Mutations in a minibinder modelled against Enterococcus FlbD

A tyrosine, its broad ring carried on a strand, is the landmark of the site studied on the Enterococcus flagellar protein FlbD. Nearby lies a helical surface of hydrophobic side chains and arginines. Nothing was measured in the laboratory: both the structures and the effect of each change came from computation.

Target sequence: MIKLTGITGKIFYLNPDLIYRMEEVPDTTITLVDGKSLVVKEEAFTVVQRIIHYRRQTYHQPVEELINKDCVE

Starting binder, a 75-residue minibinder: GEEEEEEAEEFERFLELLADLIMRTNPEVREKLSPEVVRRKVRSLIEAARRAGGSKRARARAFTAFIDFIAEALS

Predicted starting complex, target first:
């Protein structure tokens, strides 16, 4: 989970595995796989850095292995 | 059809722009990975998502796999 700040100052946590895309116009809008959009105060660069930090520190299993596992089963 | 292809093109453009952003803003990544290696990984992940059915979930997994690729190069 990564910590993000909504435009009202509300803190929330997001599983970055759910992110489909991001854009800045000019606020950072994160679009999730279910079509839901979240607007956050952090710049897209900051969000990306937090995602990279999260993956470096807490998860070492390759996602490609998980993709193949879905196909095998 | 046309809507699914537009979504696919938007995702692919996003992933390419994300990779470019990461390379421009992270000197450590540039030291470990050449731009061509990164572009080939992005294209490989885009193709894998298409082969897995092209769903938004498969594309989100491709995004996460790219982040893991970057994070592993930095470790």

The tyrosine, target Y20, met binder E7 and F11 from helix 1, and K56 and R59 from helix 4. Further along, helix 1 lay over target F45 and V48, and helix 4 over target I51, I52, R55 and R56. Each mutant was made from, and compared with, the best design up to that point, called the working design.

1. What T25→L, A60→E and F63→W produced together was far weaker predicted binding, and the starting design was kept. The mutant could not be placed reliably on the target. In helix 1, T25 had rested on target F45. In helix 4, F63 had lain against target I19 and I51, while A60 grazed target D17, I19 and V33. Tryptophan may have been too bulky, or glutamate repelled by the aspartate.

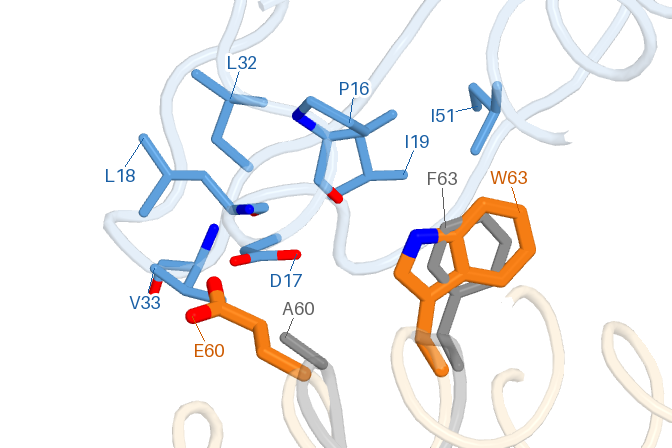
F63→W and A60→E laid onto the earlier design's pose near target D17, I19, V33 and I51, with old side chains gray, new ones orange and target residues blue. Dashes in these pictures mark polar contacts in a single prediction; the text counts only contacts that most of the models share.

2. Consider L21→M, R59→L and S75→G, which improved predicted binding and entered the working design. In helix 1, L21 had only brushed target F45, whereas the longer, flexible methionine reached both F45 and V48. L59 kept the arginine's contact with target Y20. Terminal G75 exchanged a faint touch on target R56 for a backbone hydrogen bond to target H60, and binder E72 came against target Y59. Better hydrophobic coverage was a plausible, though not isolated, cause.

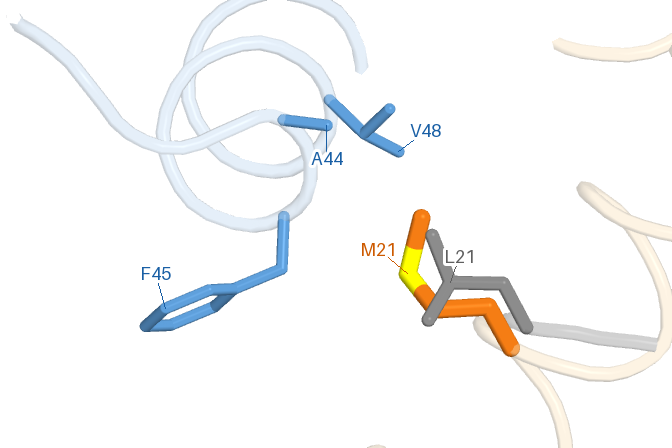
L21→M beside target A44, F45 and V48.

3. What F11→H, I22→L and K56→L did to predicted binding was weaken it, and none was retained from this mutant. No dependable complex emerged. Binder F11 and K56 had both bordered target Y20, K56 also meeting target V33, while I22 had sat on target V48. A more polar ring and a shorter chain may have disturbed the surroundings of the tyrosine.

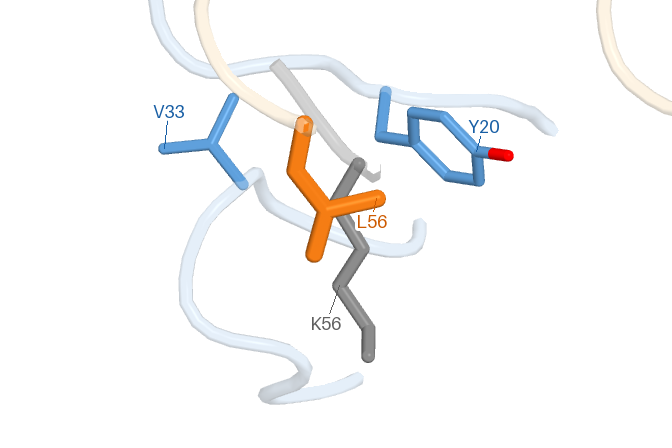
K56→L with target Y20 and V33.

4. In this binder, E10→D and E72→Q did not appreciably alter predicted binding, so the working design stood. Aspartate, a carbon shorter than glutamate, gave up the salt bridge from helix 1 to target R21 and scarcely reached it. Q72 leaned on target Y59 as E72 had. Neither the bridge nor the charge at binder position 72 appeared essential.

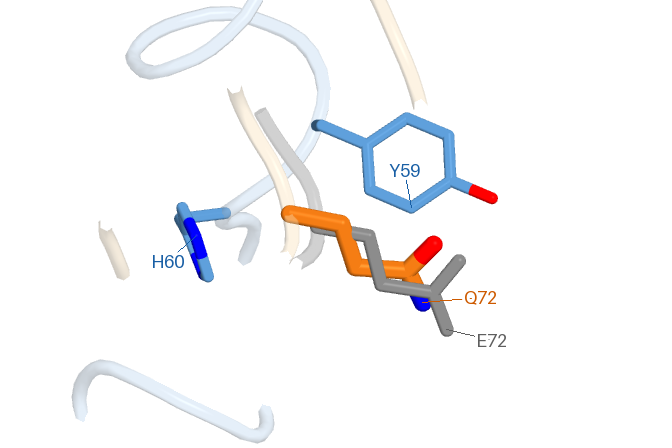
E72→Q near target Y59 and H60.

5. Introducing T25→K and T64→R increased the binder's predicted affinity, and both were carried forward. T25 had by now only skimmed target Q49, but lysine, with its long aliphatic stem, lay on target F45. In helix 4, R64 replaced a hydrogen bond to target D17 with a salt bridge and also lay along target R55, despite their like charges. These gains apparently outweighed that repulsion and the loss of binder E72's contact with target Y59.

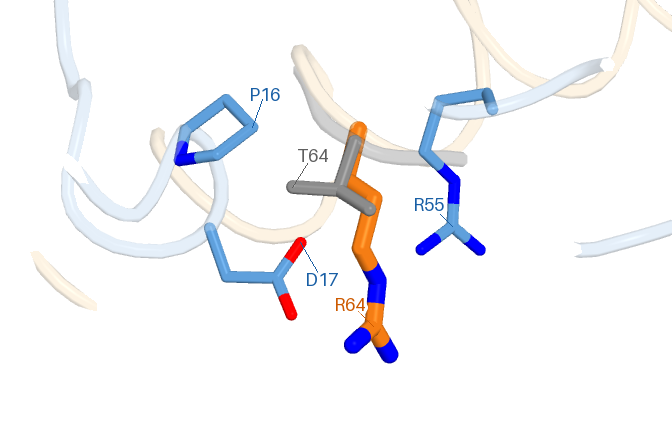
T64→R among target P16, D17 and R55.

6. What K25→G and A60→L produced was much weaker modelled binding, and both were discarded. The mutant's position on the target was uncertain. Glycine removed the side chain covering target F45 and tends to loosen helices. A60 had been sitting against target Y20, where leucine may not have had room. Either could explain the result.

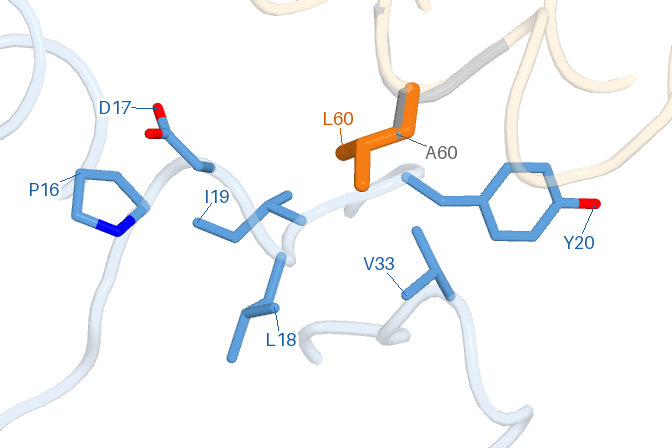
A60→L laid onto the earlier design's pose, near target D17, I19, Y20 and V33.

7. Consider K56→Q and R64→V, which greatly worsened predicted binding and were not adopted. No trustworthy pose was obtained. These helix 4 mutations removed the lysine spanning target Y20 and V33 and the arginine paired with target D17. Valine can form no salt bridge, and glutamine offers less hydrocarbon to a ring than lysine does, so both may have contributed.

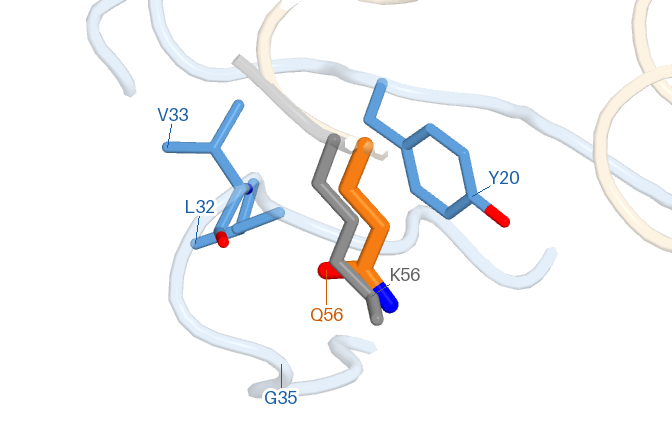
K56→Q with target Y20, L32, V33 and G35.

8. What E10→I, L59→V and R64→Y did to computed binding was weaken it sharply, leaving the working design in place. The binder found no convincing placement. Its salt bridges from E10 to target R21 and from R64 to target D17 were no longer possible, and a shorter, β-branched residue replaced the leucine on target Y20. Since mutant 4 had tolerated losing the R21 bridge, that loss alone seemed an unlikely explanation.

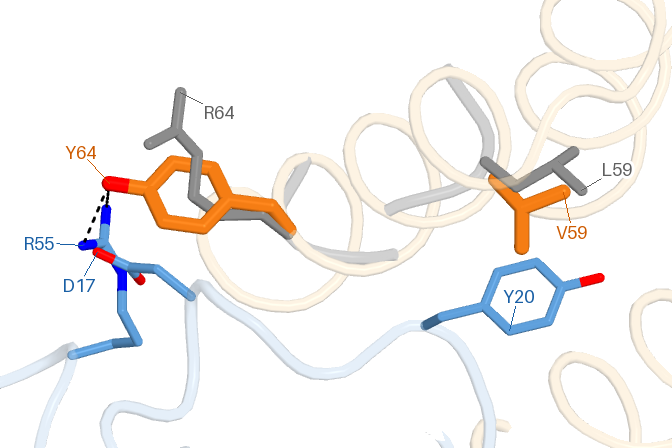
R64→Y and L59→V near target D17, Y20 and R55.

9. In this binder, M21→F and I22→F reduced predicted binding severely and were rejected. F21 stayed on target F45 but lost the methionine's contact with V48. F22 spread beyond target V48 to Q49 and I52, while binder A71 traded side-chain contact with target R56 for a backbone hydrogen bond. Adjacent rigid rings on helix 1 perhaps fitted the surface poorly, despite the wider reach of F22.

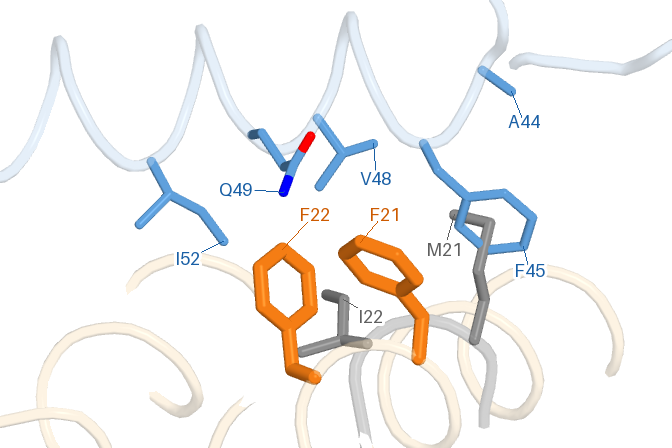
I22→F and M21→F over target F45, V48, Q49 and I52.

10. Introducing R64→T, A71→V and G75→Q left the predicted affinity essentially unchanged, and the working design was kept. T64 gave up the salt bridge and merely grazed target P16, D17 and R55. Near the end of helix 4, V71 retained the alanine's contacts with target R55 and R56 but not Y59. Q75 settled on that tyrosine, forgoing the glycine's hydrogen bond to target H60. A loss at position 64 may have offset a gain at the terminus.

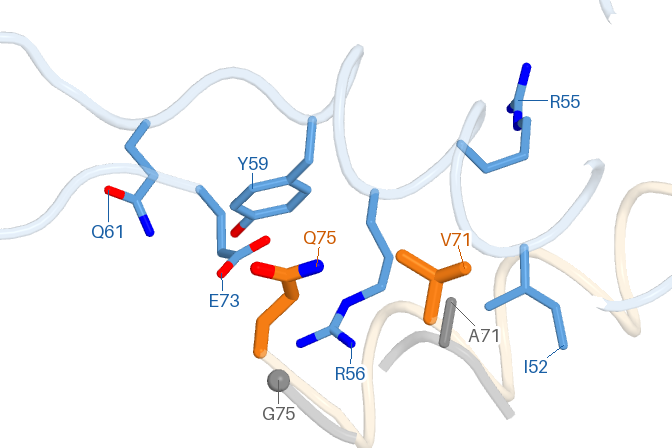
A71→V and G75→Q near target I52, R55, R56 and Y59.

11. What I22→L, A71→V and G75→Q produced was tighter predicted binding, and this mutant became the working design. L22 kept target V48 and added I52. V71 also reached target I52, alongside R55 and R56, and Q75 again replaced the bond to target H60 with contact on Y59. Both helices thus closed around one isoleucine, a plausible source of the gain. Mutant 10 differed in both lacking L22 and losing R64, so their contributions could not be separated.

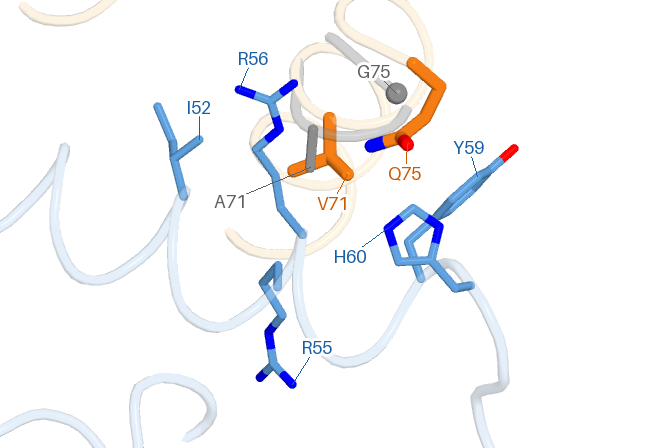
A71→V and G75→Q with target I52, R55, R56, Y59 and H60.

12. Consider M21→W, R57→F and R64→Y, which worsened predicted binding greatly and were set aside. The complex could not be modelled with confidence. Bulky rings had replaced flexible chains: M21 on target F45 and V48, R57 of helix 4 on target V33, and R64 at target D17 and R55. Crowding or the lost charge pair could have been responsible.

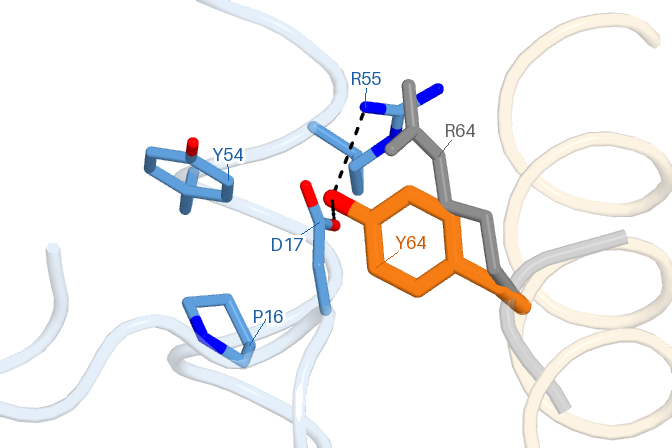
R64→Y near target P16, D17, Y54 and R55.

13. What L59→Y and R64→Y did to modelled binding was weaken it, and neither was kept. Binder Y59 still met target Y20, but neighbouring A60 lost contact with that ring. Y64 lay against target D17 and R55 without the salt bridge, suggesting that filling this space did not substitute for complementary charge.

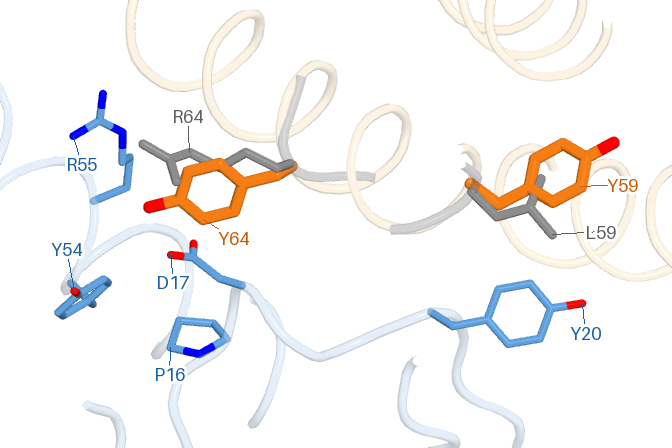
R64→Y and L59→Y with target D17, Y20 and R55.

14. In this binder, L18→M, L22→A and D68→S reduced predicted binding substantially and were dropped. M18 preserved helix 1's contact with target V48 at that position, but A22 left V48 and hardly reached target I52. S68 lost the aspartate's faint contact with target R55. Binder M21 exchanged target V48 for A44, and V71 lost I52. Shrinking residue 22 probably undermined this hydrophobic cluster.

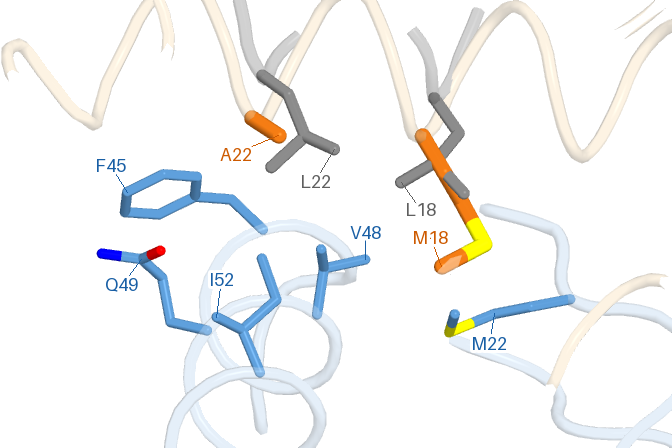
L22→A and L18→M near target F45, V48 and I52.

15. Introducing L59→A, F63→Y and R64→Q greatly decreased predicted affinity, and the working design remained. A59 still touched target Y20, and Y63 target I19 and I51, though it brought a hydroxyl to that nonpolar patch. Q64 hydrogen-bonded to the backbone of target D17, losing the salt bridge and the contact with R55. Binder A60 and I67 lost target Y20 and I52, respectively. New contacts, from binder E7 to the backbone of Y20 and from M21 to target A44, evidently did not compensate.

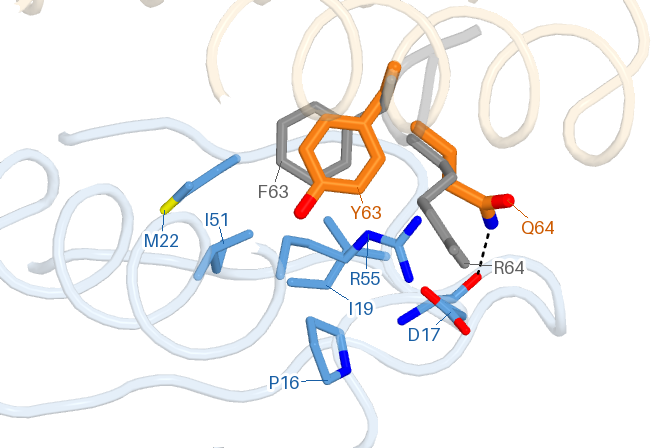
F63→Y and R64→Q among target D17, I19, I51 and R55.

16. What E10→P, I67→V and E72→D produced was weaker computed binding, so none was adopted. P10 touched target R21 as the glutamate had, V67 kept target I51, I52 and R55, and the previously unengaged position 72 gained a hydrogen bond to target Y59. The contacts did not explain the decline, although proline may have strained helix 1 and valine filled less space.

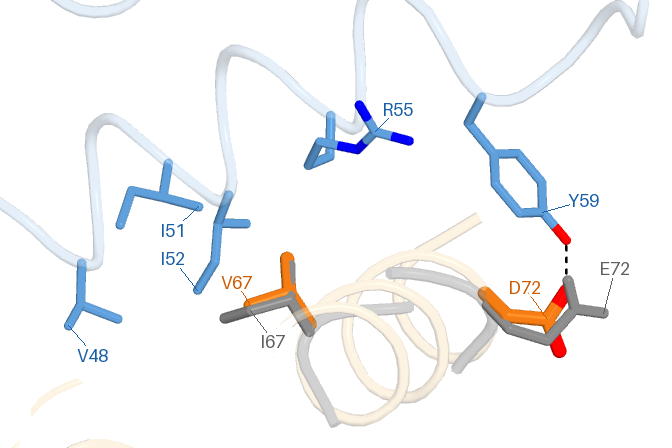
I67→V and E72→D with target I51, I52, R55 and Y59.

17. Consider L22→I and V71→A, which worsened predicted binding dramatically and were not retained. I22 held target V48 but lost I52, and A71 kept only R56, giving up I52 and R55. A salt bridge from binder E28, in helix 2, to target R56 also disappeared. This double reversion supported the importance of enclosing I52, and suggested that Q75 alone had not accounted for the gain in mutant 11.

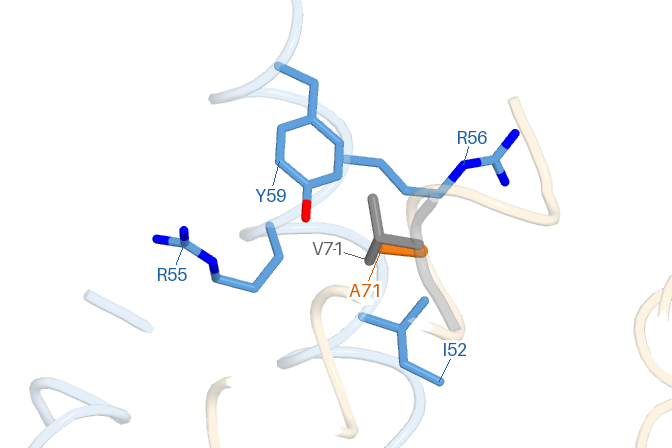
V71→A beside target I52, R55, R56 and Y59.

The best design overall was mutant 11, which carried L21→M, I22→L, T25→K, R59→L, T64→R, A71→V and S75→Q relative to the start. Its interface was modelled with confidence, and its predicted binding was far better than that of the starting design.

Final binder: GEEEEEEAEEFERFLELLADMLMRKNPEVREKLSPEVVRRKVRSLIEAARRAGGSKRALARAFRAFIDFIVEALQ

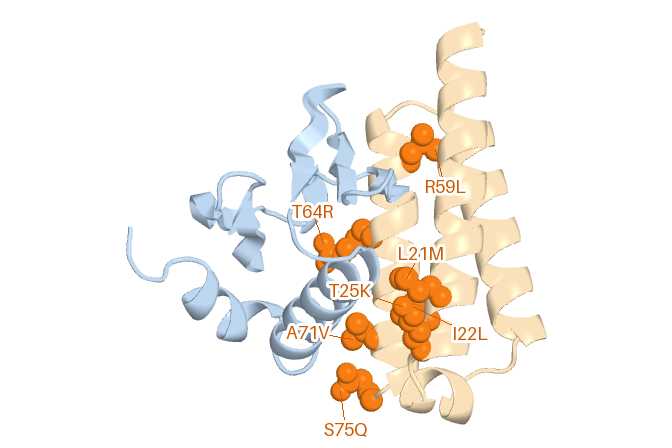
The whole final complex, with the target pale blue, the binder pale orange and side chains that differ from the start shown as orange spheres.

Because mutations always came in groups, the preferences at single positions remained inferences. The predictions favored close hydrophobic cover of target F45, V48, I51 and I52, supplied by binder L18, M21, L22, F63, I67, I70, V71 and the stem of K25. Leucine at 22 with valine at 71, converging on target I52, had the most direct support. Around target Y20, they favored keeping binder F11, K56, L59 and a small residue at 60. Opposite target D17 they favored a long, positive side chain, binder R64, although threonine was tolerated in one combination. The salt bridge to target R21 appeared dispensable.

The predictions disfavored combinations that placed aromatic rings at binder positions 21, 22, 59 or 64, enlarged A60, added bulk or polarity to F63, shortened the side chains around target I52, or put glycine or proline into helix 1.